The target is an acyl carrier protein from Eubacteriales: MDRNEILNKLREIFSDKLKIVSNPEMVNESTNLSTDYNIDSMKVISLIVELEELFGISIDSEDITIETLTEVGKLITFIENGK

The starting antibody Fv, with VH and VL each numbered sequentially, is: VH: DVQLQESGPSLVKPSQTLSLTCSVTGDSMTLGESSWIRKFPGNRLEYMGFVVSKRLIYYNPSLKSRISITRDTSKNQYYLDLNSVTTEDTATYYCANNFGEYWGQGTLVTVSA VL: DIVLTQSPATLSVTPGNSVSLSCRASQSISTNLHWYQQKSHESPRLLIKYANQLLSGIPSRFSGSGSGTDFTLSINSVETEDFGMYFCQQSRGFHFTFGGGTKLEIK

Folding the sequences together gives this model.
Amino acid sequence: MDRNEILNKLREIFSDKLKIVSNPEMVNESTNLSTDYNIDSMKVISLIVELEELFGISIDSEDITIETLTEVGKLITFIENGK
Amino acid sequence: DVQLQESGPSLVKPSQTLSLTCSVTGDSMTLGESSWIRKFPGNRLEYMGFVVSKRLIYYNPSLKSRISITRDTSKNQYYLDLNSVTTEDTATYYCANNFGEYWGQGTLVTVSA
Amino acid sequence: DIVLTQSPATLSVTPGNSVSLSCRASQSISTNLHWYQQKSHESPRLLIKYANQLLSGIPSRFSGSGSGTDFTLSINSVETEDFGMYFCQQSRGFHFTFGGGTKLEIK
């Protein structure tokens, strides 16, 4: 799965599942969910659940930081590596 | 219709491990975020921790050395283990899901010699 | 820890009157504050998420407002079923914390 496919799926999660983004096309690799959108730890936890379900990955607190989860470009790199 | 129910001992001796089970039932069973909260005498609530995935676990720093939260998705259950209890751990223990939208009925656990 | 301070500790009211309950955070939590009700012998019930989002099934006489550090839960025309404890809870960090509660009681 290439980075654009991952980005489009993330846009769906942010808009449809988490409802933190009204215009998903404004989300790009430079987007920071913490500073650009009102996201809290409850939304981060919900994001982790959706990522594990959609991408079939197992996220460990040792494998990823909150910063990586909320910086879209870093999140795409994490998903791309399958970790 | 998600329902949660705590089970376990109501009396535990100091220095023992307090072990509780939360059983989850309902039409759409997911064990997304799974948490434990306790209420002390005097109405103080404390968020103890949660489990989200196989290894994504958060513990309240005040409990970090003594607490374990685990889950078994095949049984729709998750668990609290609190080691080395003292009388200060006497509280009503609740399991909760989906960020406090679903709560068990709570179970009073008394720690007494 | 983010400390949530609720005031007053006890609020006595005659049914039919309106009240406001305060929750103040030790640092800014944006709108990441939630309100619970707990009646005697019951589990907590989530009333409001994210400062002002009323949950389905909660009476419209309940409302919430605020952002940053100062938050208010308002109950218009208190009914006898509303008496009990009210707690605020923040979700800014993973260390979720609760306020000390406000007891709403009949005057």
């Amino acid at each position: 799965m290439d980075r654009n496919e991952i980005l489009n799926k993330l846009r769906e999660i942010f808009s449809d599942k988490l409802k933190i983004v009204s215009n998903p096309e404004m989300v790009n690799e430079s987007t920071n969910l913490s500073t650009d959108y009102n996201i809290d730890s409850m939304k981060v936890i919900s994001l982790i659940v959706e990522l594990e379900e959609l991408f079939g990955i197992s996220i460990d607190s040792e494998d990823i930081t909150i910063e990586t989860l909320t910086e879209v470009g870093k999140l795409i790199t994490f998903i791309e590596n399958g970790k | 219709d998600v329902q949660l129910q705590e089970s376990g001992p109501s009396l535990v001796k100091p220095s023992q491990t307090l072990s509780l089970t939360c059983s989850v039932t309902g039409d759409s069973m997911t064990l997304g975020e799974s948490s434990w909260i306790r209420k002390f005498p005097g109405n103080r609530l404390e968020y103890m921790g949660f489990v989200v995935s196989k290894r994504l676990i958060y513990y309240n720093p005040s409990l970090k050395s003594r607490i374990s939260i685990t889950r078994d998705t095949s049984k729709n259950q998750y668990y609290l283990d609190l080691n080395s209890v003292t009388t200060e751990d006497t509280a009503t223990y609740y399991c909760a899901n989906n960020f406090g939208e679903y709560w068990g009925q709570g179970t009073l656990v008394t720690v007494s010699a | 820890d983010i400390v949530l301070t609720q005031s007053p500790a006890t609020l006595s009211v005659t049914p039919g009157n309106s009240v406001s309950l305060s929750c103040r955070a030790s640092q800014s939590i944006s709108t990441n504050l939630h309100w619970y009700q707990q009646k005697s012998h019951e589990s907590p019930r989530l009333l409001i998420k994210y400062a002002n989002q009323l949950l389905s099934g909660i009476p419209s006489r309940f409302s919430g407002s605020g952002s940053g550090t100062d938050f208010t839960l308002s109950i218009n025309s208190v009914e006898t079923e509303d008496f009990g404890m009210y707690f605020c809870q923040q979700s800014r960090g993973f260390h979720f914390t609760f306020g000390g509660g406000t007891k709403l009681e009949i005057k």

None of these binders has been made or assayed, so every structure and every effect on binding is a prediction.

The first design combines VH F50->I, VH R55->K, VL S91->Q and VL F94->M, and is predicted to be deleterious. In the starting Fv, VH F50 and VL F94 lie against target I45, VH R55 forms a salt bridge with target D60, and VL S91 hydrogen-bonds to target D40 and S41. The variant cannot be placed reliably on the target, and no single mutation can be blamed. The starting Fv remains the working design.

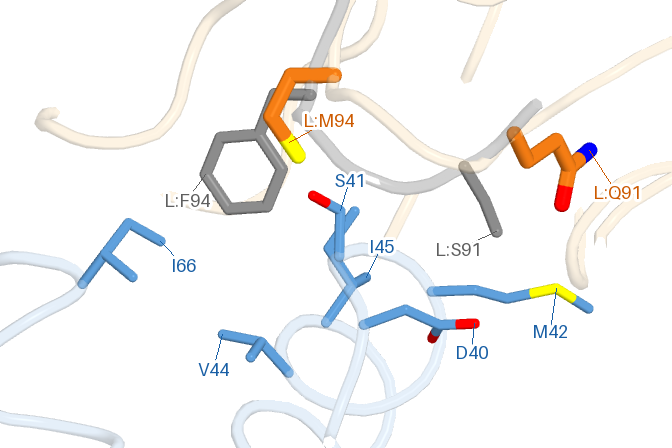
VL F94->M and VL S91->Q near target D40, S41 and I45, with old side chains gray, new ones orange and target residues blue. In every panel, a dashed line is a polar contact in that particular model; the text follows the consensus of the predictions, so the two can differ.

Pairing VH V52->M with VH S53->G is computed to be unfavorable. VH V52 originally rests on target I45, and VH S53 hydrogen-bonds to target E52. Methionine needs more room and glycine has no hydroxyl, but with the variant's position uncertain, either explanation is a guess.

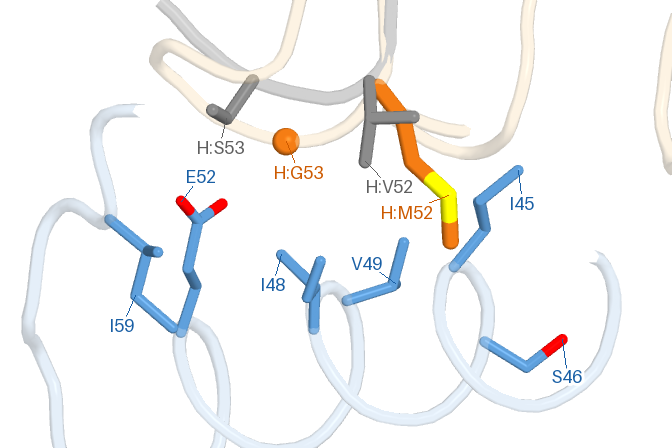
VH V52->M and VH S53->G, overlaid on the earlier pose, near target I45, I48 and E52.

VL Y50->W with VL F94->H is expected to hurt badly. VL Y50 hydrogen-bonds to target D40 and leans on target K43, while VL F94 covers target I45 and I66. No dependable complex emerges, though tryptophan lacks the tyrosine hydroxyl and histidine may be too polar for the isoleucines.

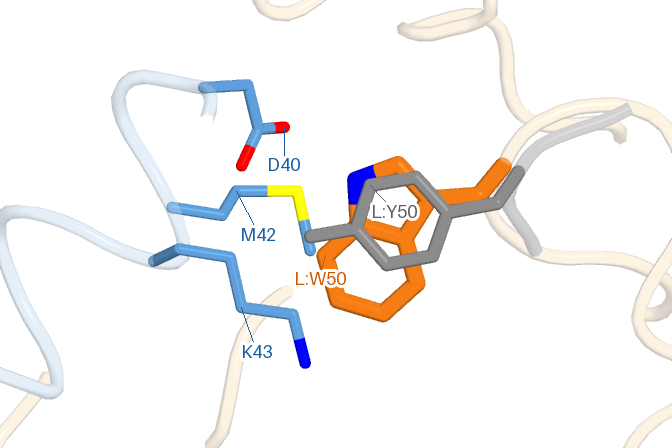
VL Y50->W, overlaid on the earlier pose, beside target D40, M42 and K43.

A design carrying VH V52->D and VL Y50->F is predicted to be strongly deleterious. Its binding mode is also unresolved. In the original arrangement, it would put a charge against hydrophobic target I45 and remove the hydroxyl that bonds to target D40, both plausible costs.

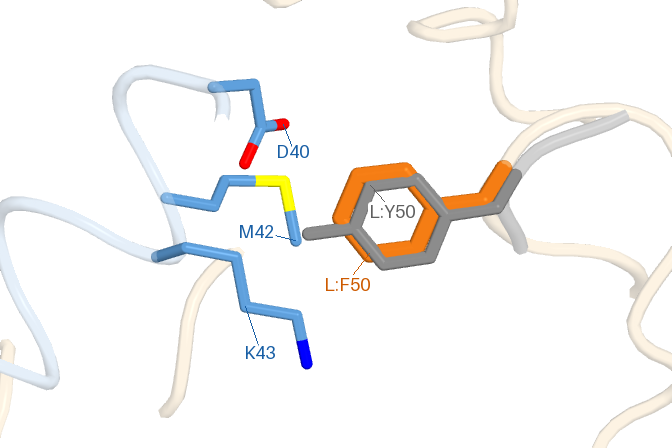
VL Y50->F, overlaid on the earlier pose, beside target D40, M42 and K43.

VH I57->R together with VH F99->H is predicted to be beneficial. VH H99 keeps the phenylalanine's contacts with target M42 and I45, and adds hydrogen bonds to target S46 and the backbone of target M42. A ring with polar atoms seems well suited to this mixed surface. VH R57 makes a backbone hydrogen bond to target S61, where isoleucine had no lasting contact, and VH E33 now meets target I45. The mutations share the credit, and this becomes the working design.

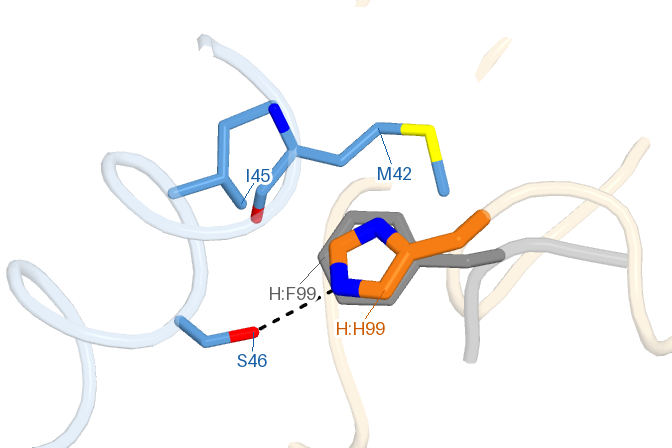
VH F99->H with target M42, I45 and S46.

On its own, VH S53->G is computed to be favorable. The serine's hydrogen bond to target E52 disappears, but neighboring VH K54 now bonds to that residue through its backbone and settles against target E52 and S58. Glycine's flexibility probably lets the loop fit more closely. This casts suspicion on VH V52->M in the earlier pair, although the background has since changed. The glycine is carried forward.

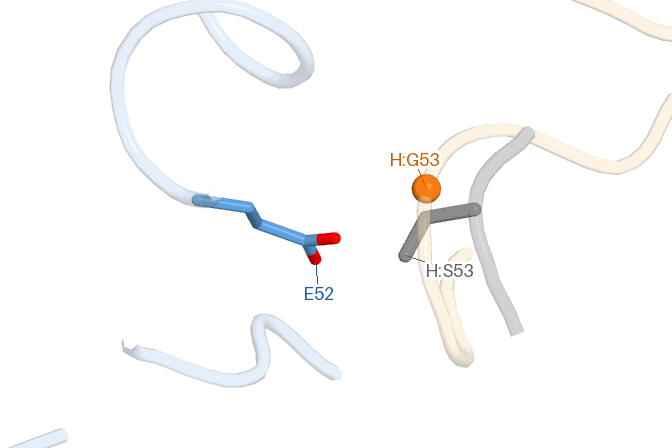
VH S53->G beside target E52.

Combining VL Y50->F and VL F96->L is expected to hurt. VL F50 still lies on target D40 and K43 and reaches target M42, but the hydrogen bond to target D40 is gone. VL L96 gives up the ring's contacts with target M42 and I45 and only grazes target S41. Backbone bonding to target S41 also shifts from VL R92 and F94 to VL S91. The working design is unchanged.

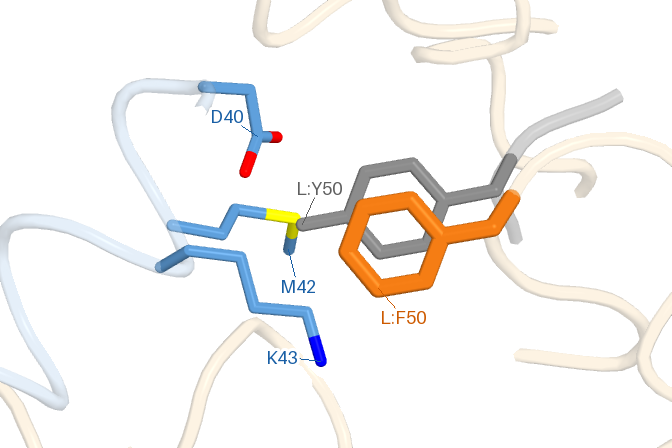
VL Y50->F with target D40, M42 and K43.

VH T30->R plus VL Y50->G is computed to be unfavorable. Either residue at VH 30 merely brushes target V49, whereas glycine at VL 50 loses the tyrosine's hold on target D40 and K43. That loss is the likelier cause, and the pair is dropped.

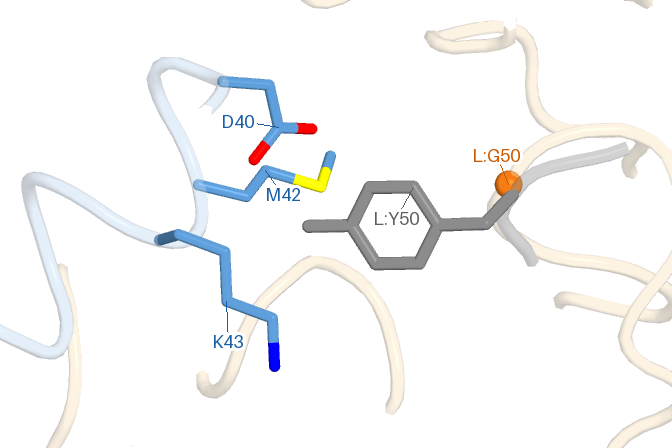
VL Y50->G with target D40, M42 and K43.

Combining VH L56->F and VL F96->L is expected to help. VH F56 retains the contact with target I48 and the backbone pairing with target I59, and its broader side chain also covers target S61. VL L96 packs only against target M42, and backbone bonding to target S41 shifts as before. Since VL F96->L appears in both a losing and a winning design, its partner mutations may decide the outcomes, though none is isolated. Both mutations enter the working design.

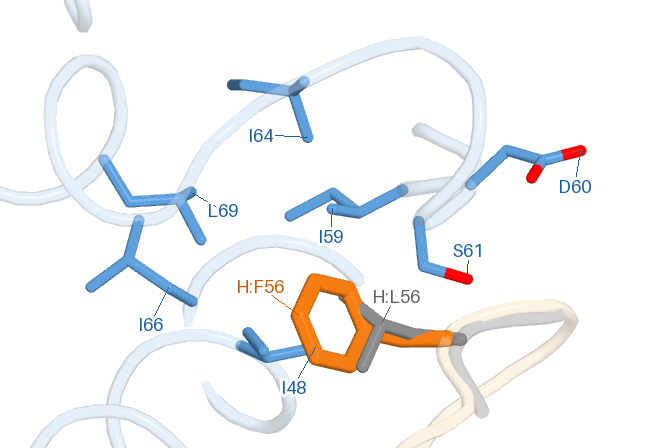
VH L56->F among target I48, I59, S61 and L69.

The single mutation VL G93->E is predicted to be neutral. This position hydrogen-bonds to target S41 through its backbone, which glutamate can do as well as glycine, and the new side chain adds no contact. The working design stays as it is.

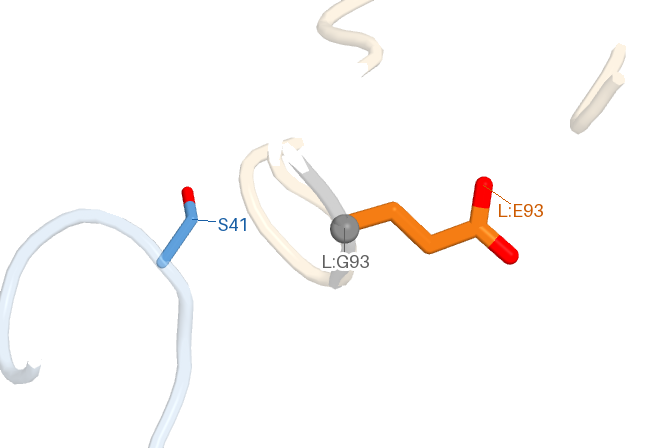
VL G93->E beside target S41.

VH R55->G with VL L96->M is computed to be highly unfavorable. VH G55 still makes a backbone bond to target S61, but the arginine's packing against target D60 vanishes, and VH R57 loses its own bond to target S61. VL M96 leaves target M42 and only skims target S41. Separate parts of the interface appear to loosen at once, and neither mutation is kept.

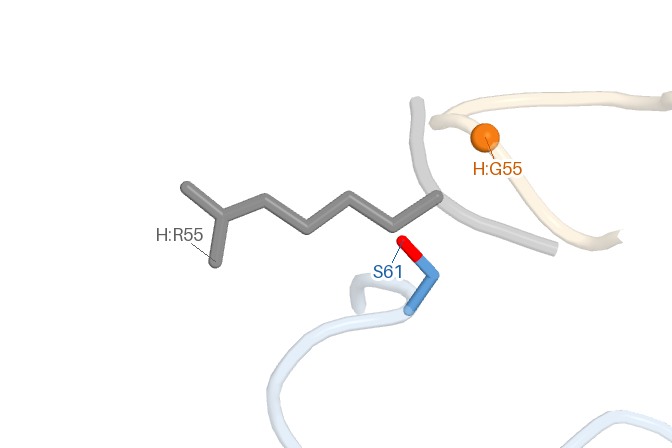
VH R55->G near target S61, with the earlier binder overlaid on the new pose.

A design with VH V52->L, VH F56->K, VL T31->S and VL L96->W is predicted to be strongly deleterious. VH L52 preserves the contacts with target I45 and I48, VL S31 gives up only a glancing touch on target N38, and VL W96 even gains contacts with target S41 and I45. However, VH K56 brings a charge near hydrophobic target I48, and VH K54 lets go of target E52 and S58. Disturbing this VH loop may outweigh the gains elsewhere. The design is set aside.

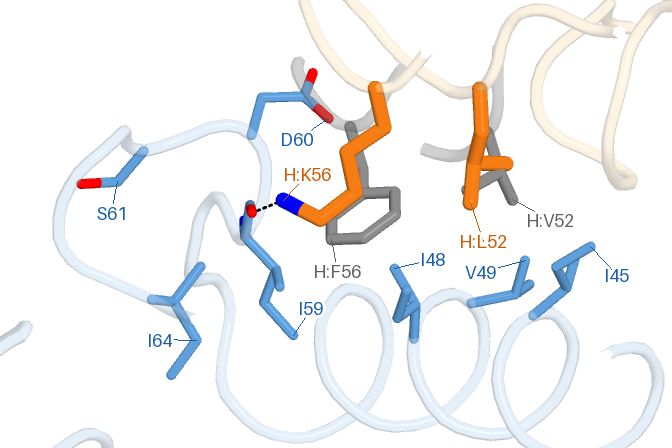
VH F56->K and VH V52->L near target I45, I48, I59 and S61.

VH F56->M alongside VL N32->D is expected to make little difference. VH M56 keeps the phenylalanine's contacts and extends to target I64 and I66. VH F50 also reaches target I66, and VL R92 engages target N38 and I39. Against this, VL D32 places a negative charge next to target D40, where asparagine was uncharged. Repulsion may cancel the added packing, and the pair is not adopted.

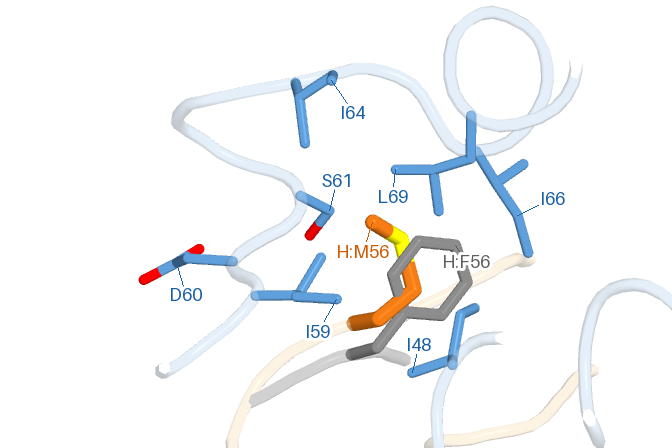
VH F56->M among target I48, S61, I64 and I66.

VH F56->L paired with VL Q89->Y is expected to hurt substantially. VH L56 lies against target I48 and I59 but no longer covers target S61, and VH R55 loses its backbone pairing with that serine. VL Y89 presses on target M42, which glutamine hardly reached. The tyrosine might crowd this spot, but the contacts do not clearly account for so large a drop. The working design stands.

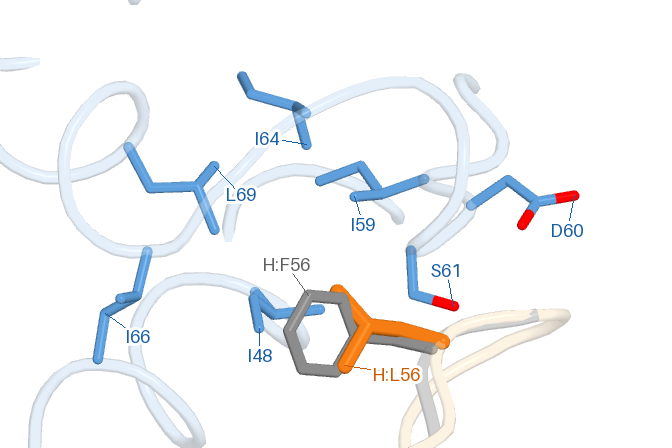
VH F56->L among target I48, I59 and S61.

Together, VH K54->R, VH G100->L, VL T31->D and VL G93->E are computed to be favorable. VL D31 turns a faint contact with target N38 into a hydrogen bond. VH R54 holds target E52 and S58 as lysine did, VH L100 newly grazes target M42, and VL E93, neutral when tried alone, keeps the backbone bond to target S41. The bond to target N38 is the clearest gain, although its effect cannot be separated from the rest. All four mutations join the working design.

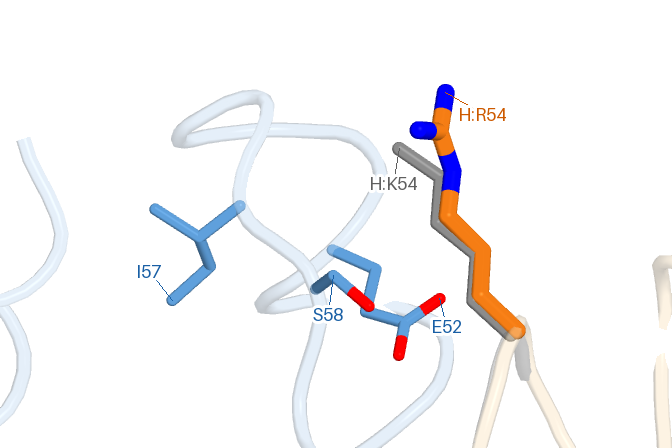
VH K54->R with target E52, I57 and S58.

VL S30->F with VL D31->E is predicted to be neutral. Both positions stop hydrogen-bonding to target N38: VL F30 rests against it instead, and VL E31 makes no stable contact. VL R92 moves its bond to the backbone of the same asparagine. This part of the interface seems able to trade polar contacts for packing, but the mutations are not retained.

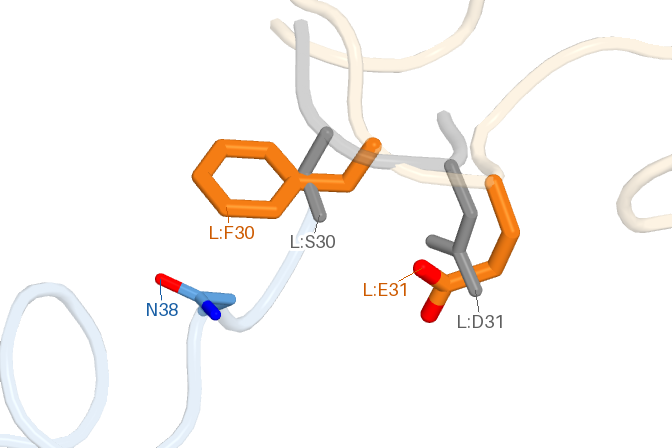
VL S30->F and VL D31->E beside target N38.

For VH L31->I with VL R92->D, the computed effect is negligible. VH I31 gains only a light touch on target V49, while VL D92 loses the arginine's hydrogen bond to target N38 and scarcely reaches target S41. That bond may therefore matter little, and the working design is left alone.

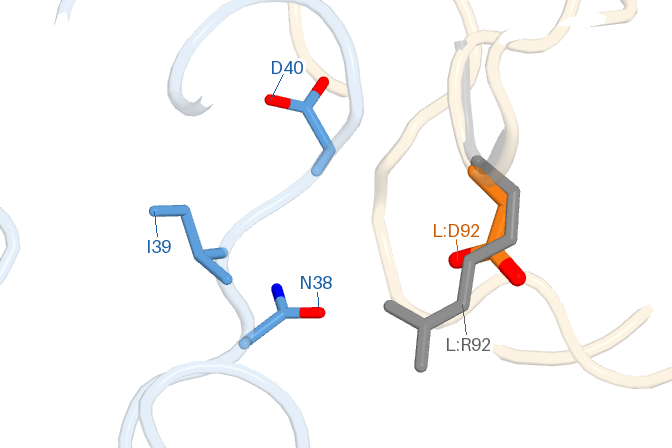
VL R92->D near target N38, I39 and D40.

The best design overall carries VH S53->G, K54->R, L56->F, I57->R, F99->H and G100->L, with VL T31->D, G93->E and F96->L. It is predicted to be far more favorable than the starting Fv, and its interface is modelled with confidence.

Its sequence is: VH: DVQLQESGPSLVKPSQTLSLTCSVTGDSMTLGESSWIRKFPGNRLEYMGFVVGRRFRYYNPSLKSRISITRDTSKNQYYLDLNSVTTEDTATYYCANNHLEYWGQGTLVTVSA VL: DIVLTQSPATLSVTPGNSVSLSCRASQSISDNLHWYQQKSHESPRLLIKYANQLLSGIPSRFSGSGSGTDFTLSINSVETEDFGMYFCQQSREFHLTFGGGTKLEIK

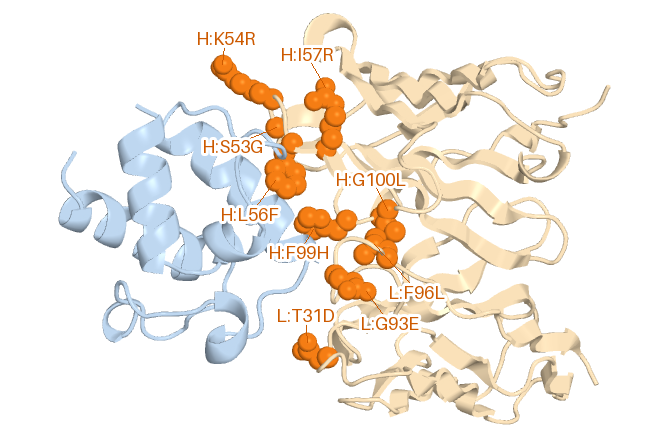
The whole final complex, with the target pale blue, the binder pale orange and side chains that differ from the start as orange spheres.

Against this target, the predictions favor a binder that covers the hydrophobic helical face formed by target M42, I45 and I48 and supplies hydrogen bonds around it. VH F50, VH V52, VL F94 and VL L96 provide nonpolar cover, along with a large hydrophobic residue at VH 56, either phenylalanine or perhaps methionine. Histidine at VH 99 combines packing with a bond to target S46, while tyrosine at VL 50 and serine at VL 91 offer hydroxyls to target D40. Glycine at VH 53 appears to help the following loop residues lie along target E52 and S58 through S61, where backbone bonds are prominent and VH R55 rests on target D60. Positions facing target N38, and VL 93, look more tolerant.

The predictions argue against replacing VL Y50, VH V52 or VH R55, since every design that does so fares worse, though always with other mutations present. With the same caution, they disfavor charged side chains at VH 52 or VH 56, beside the target's isoleucines, and a bulky ring at VL 89.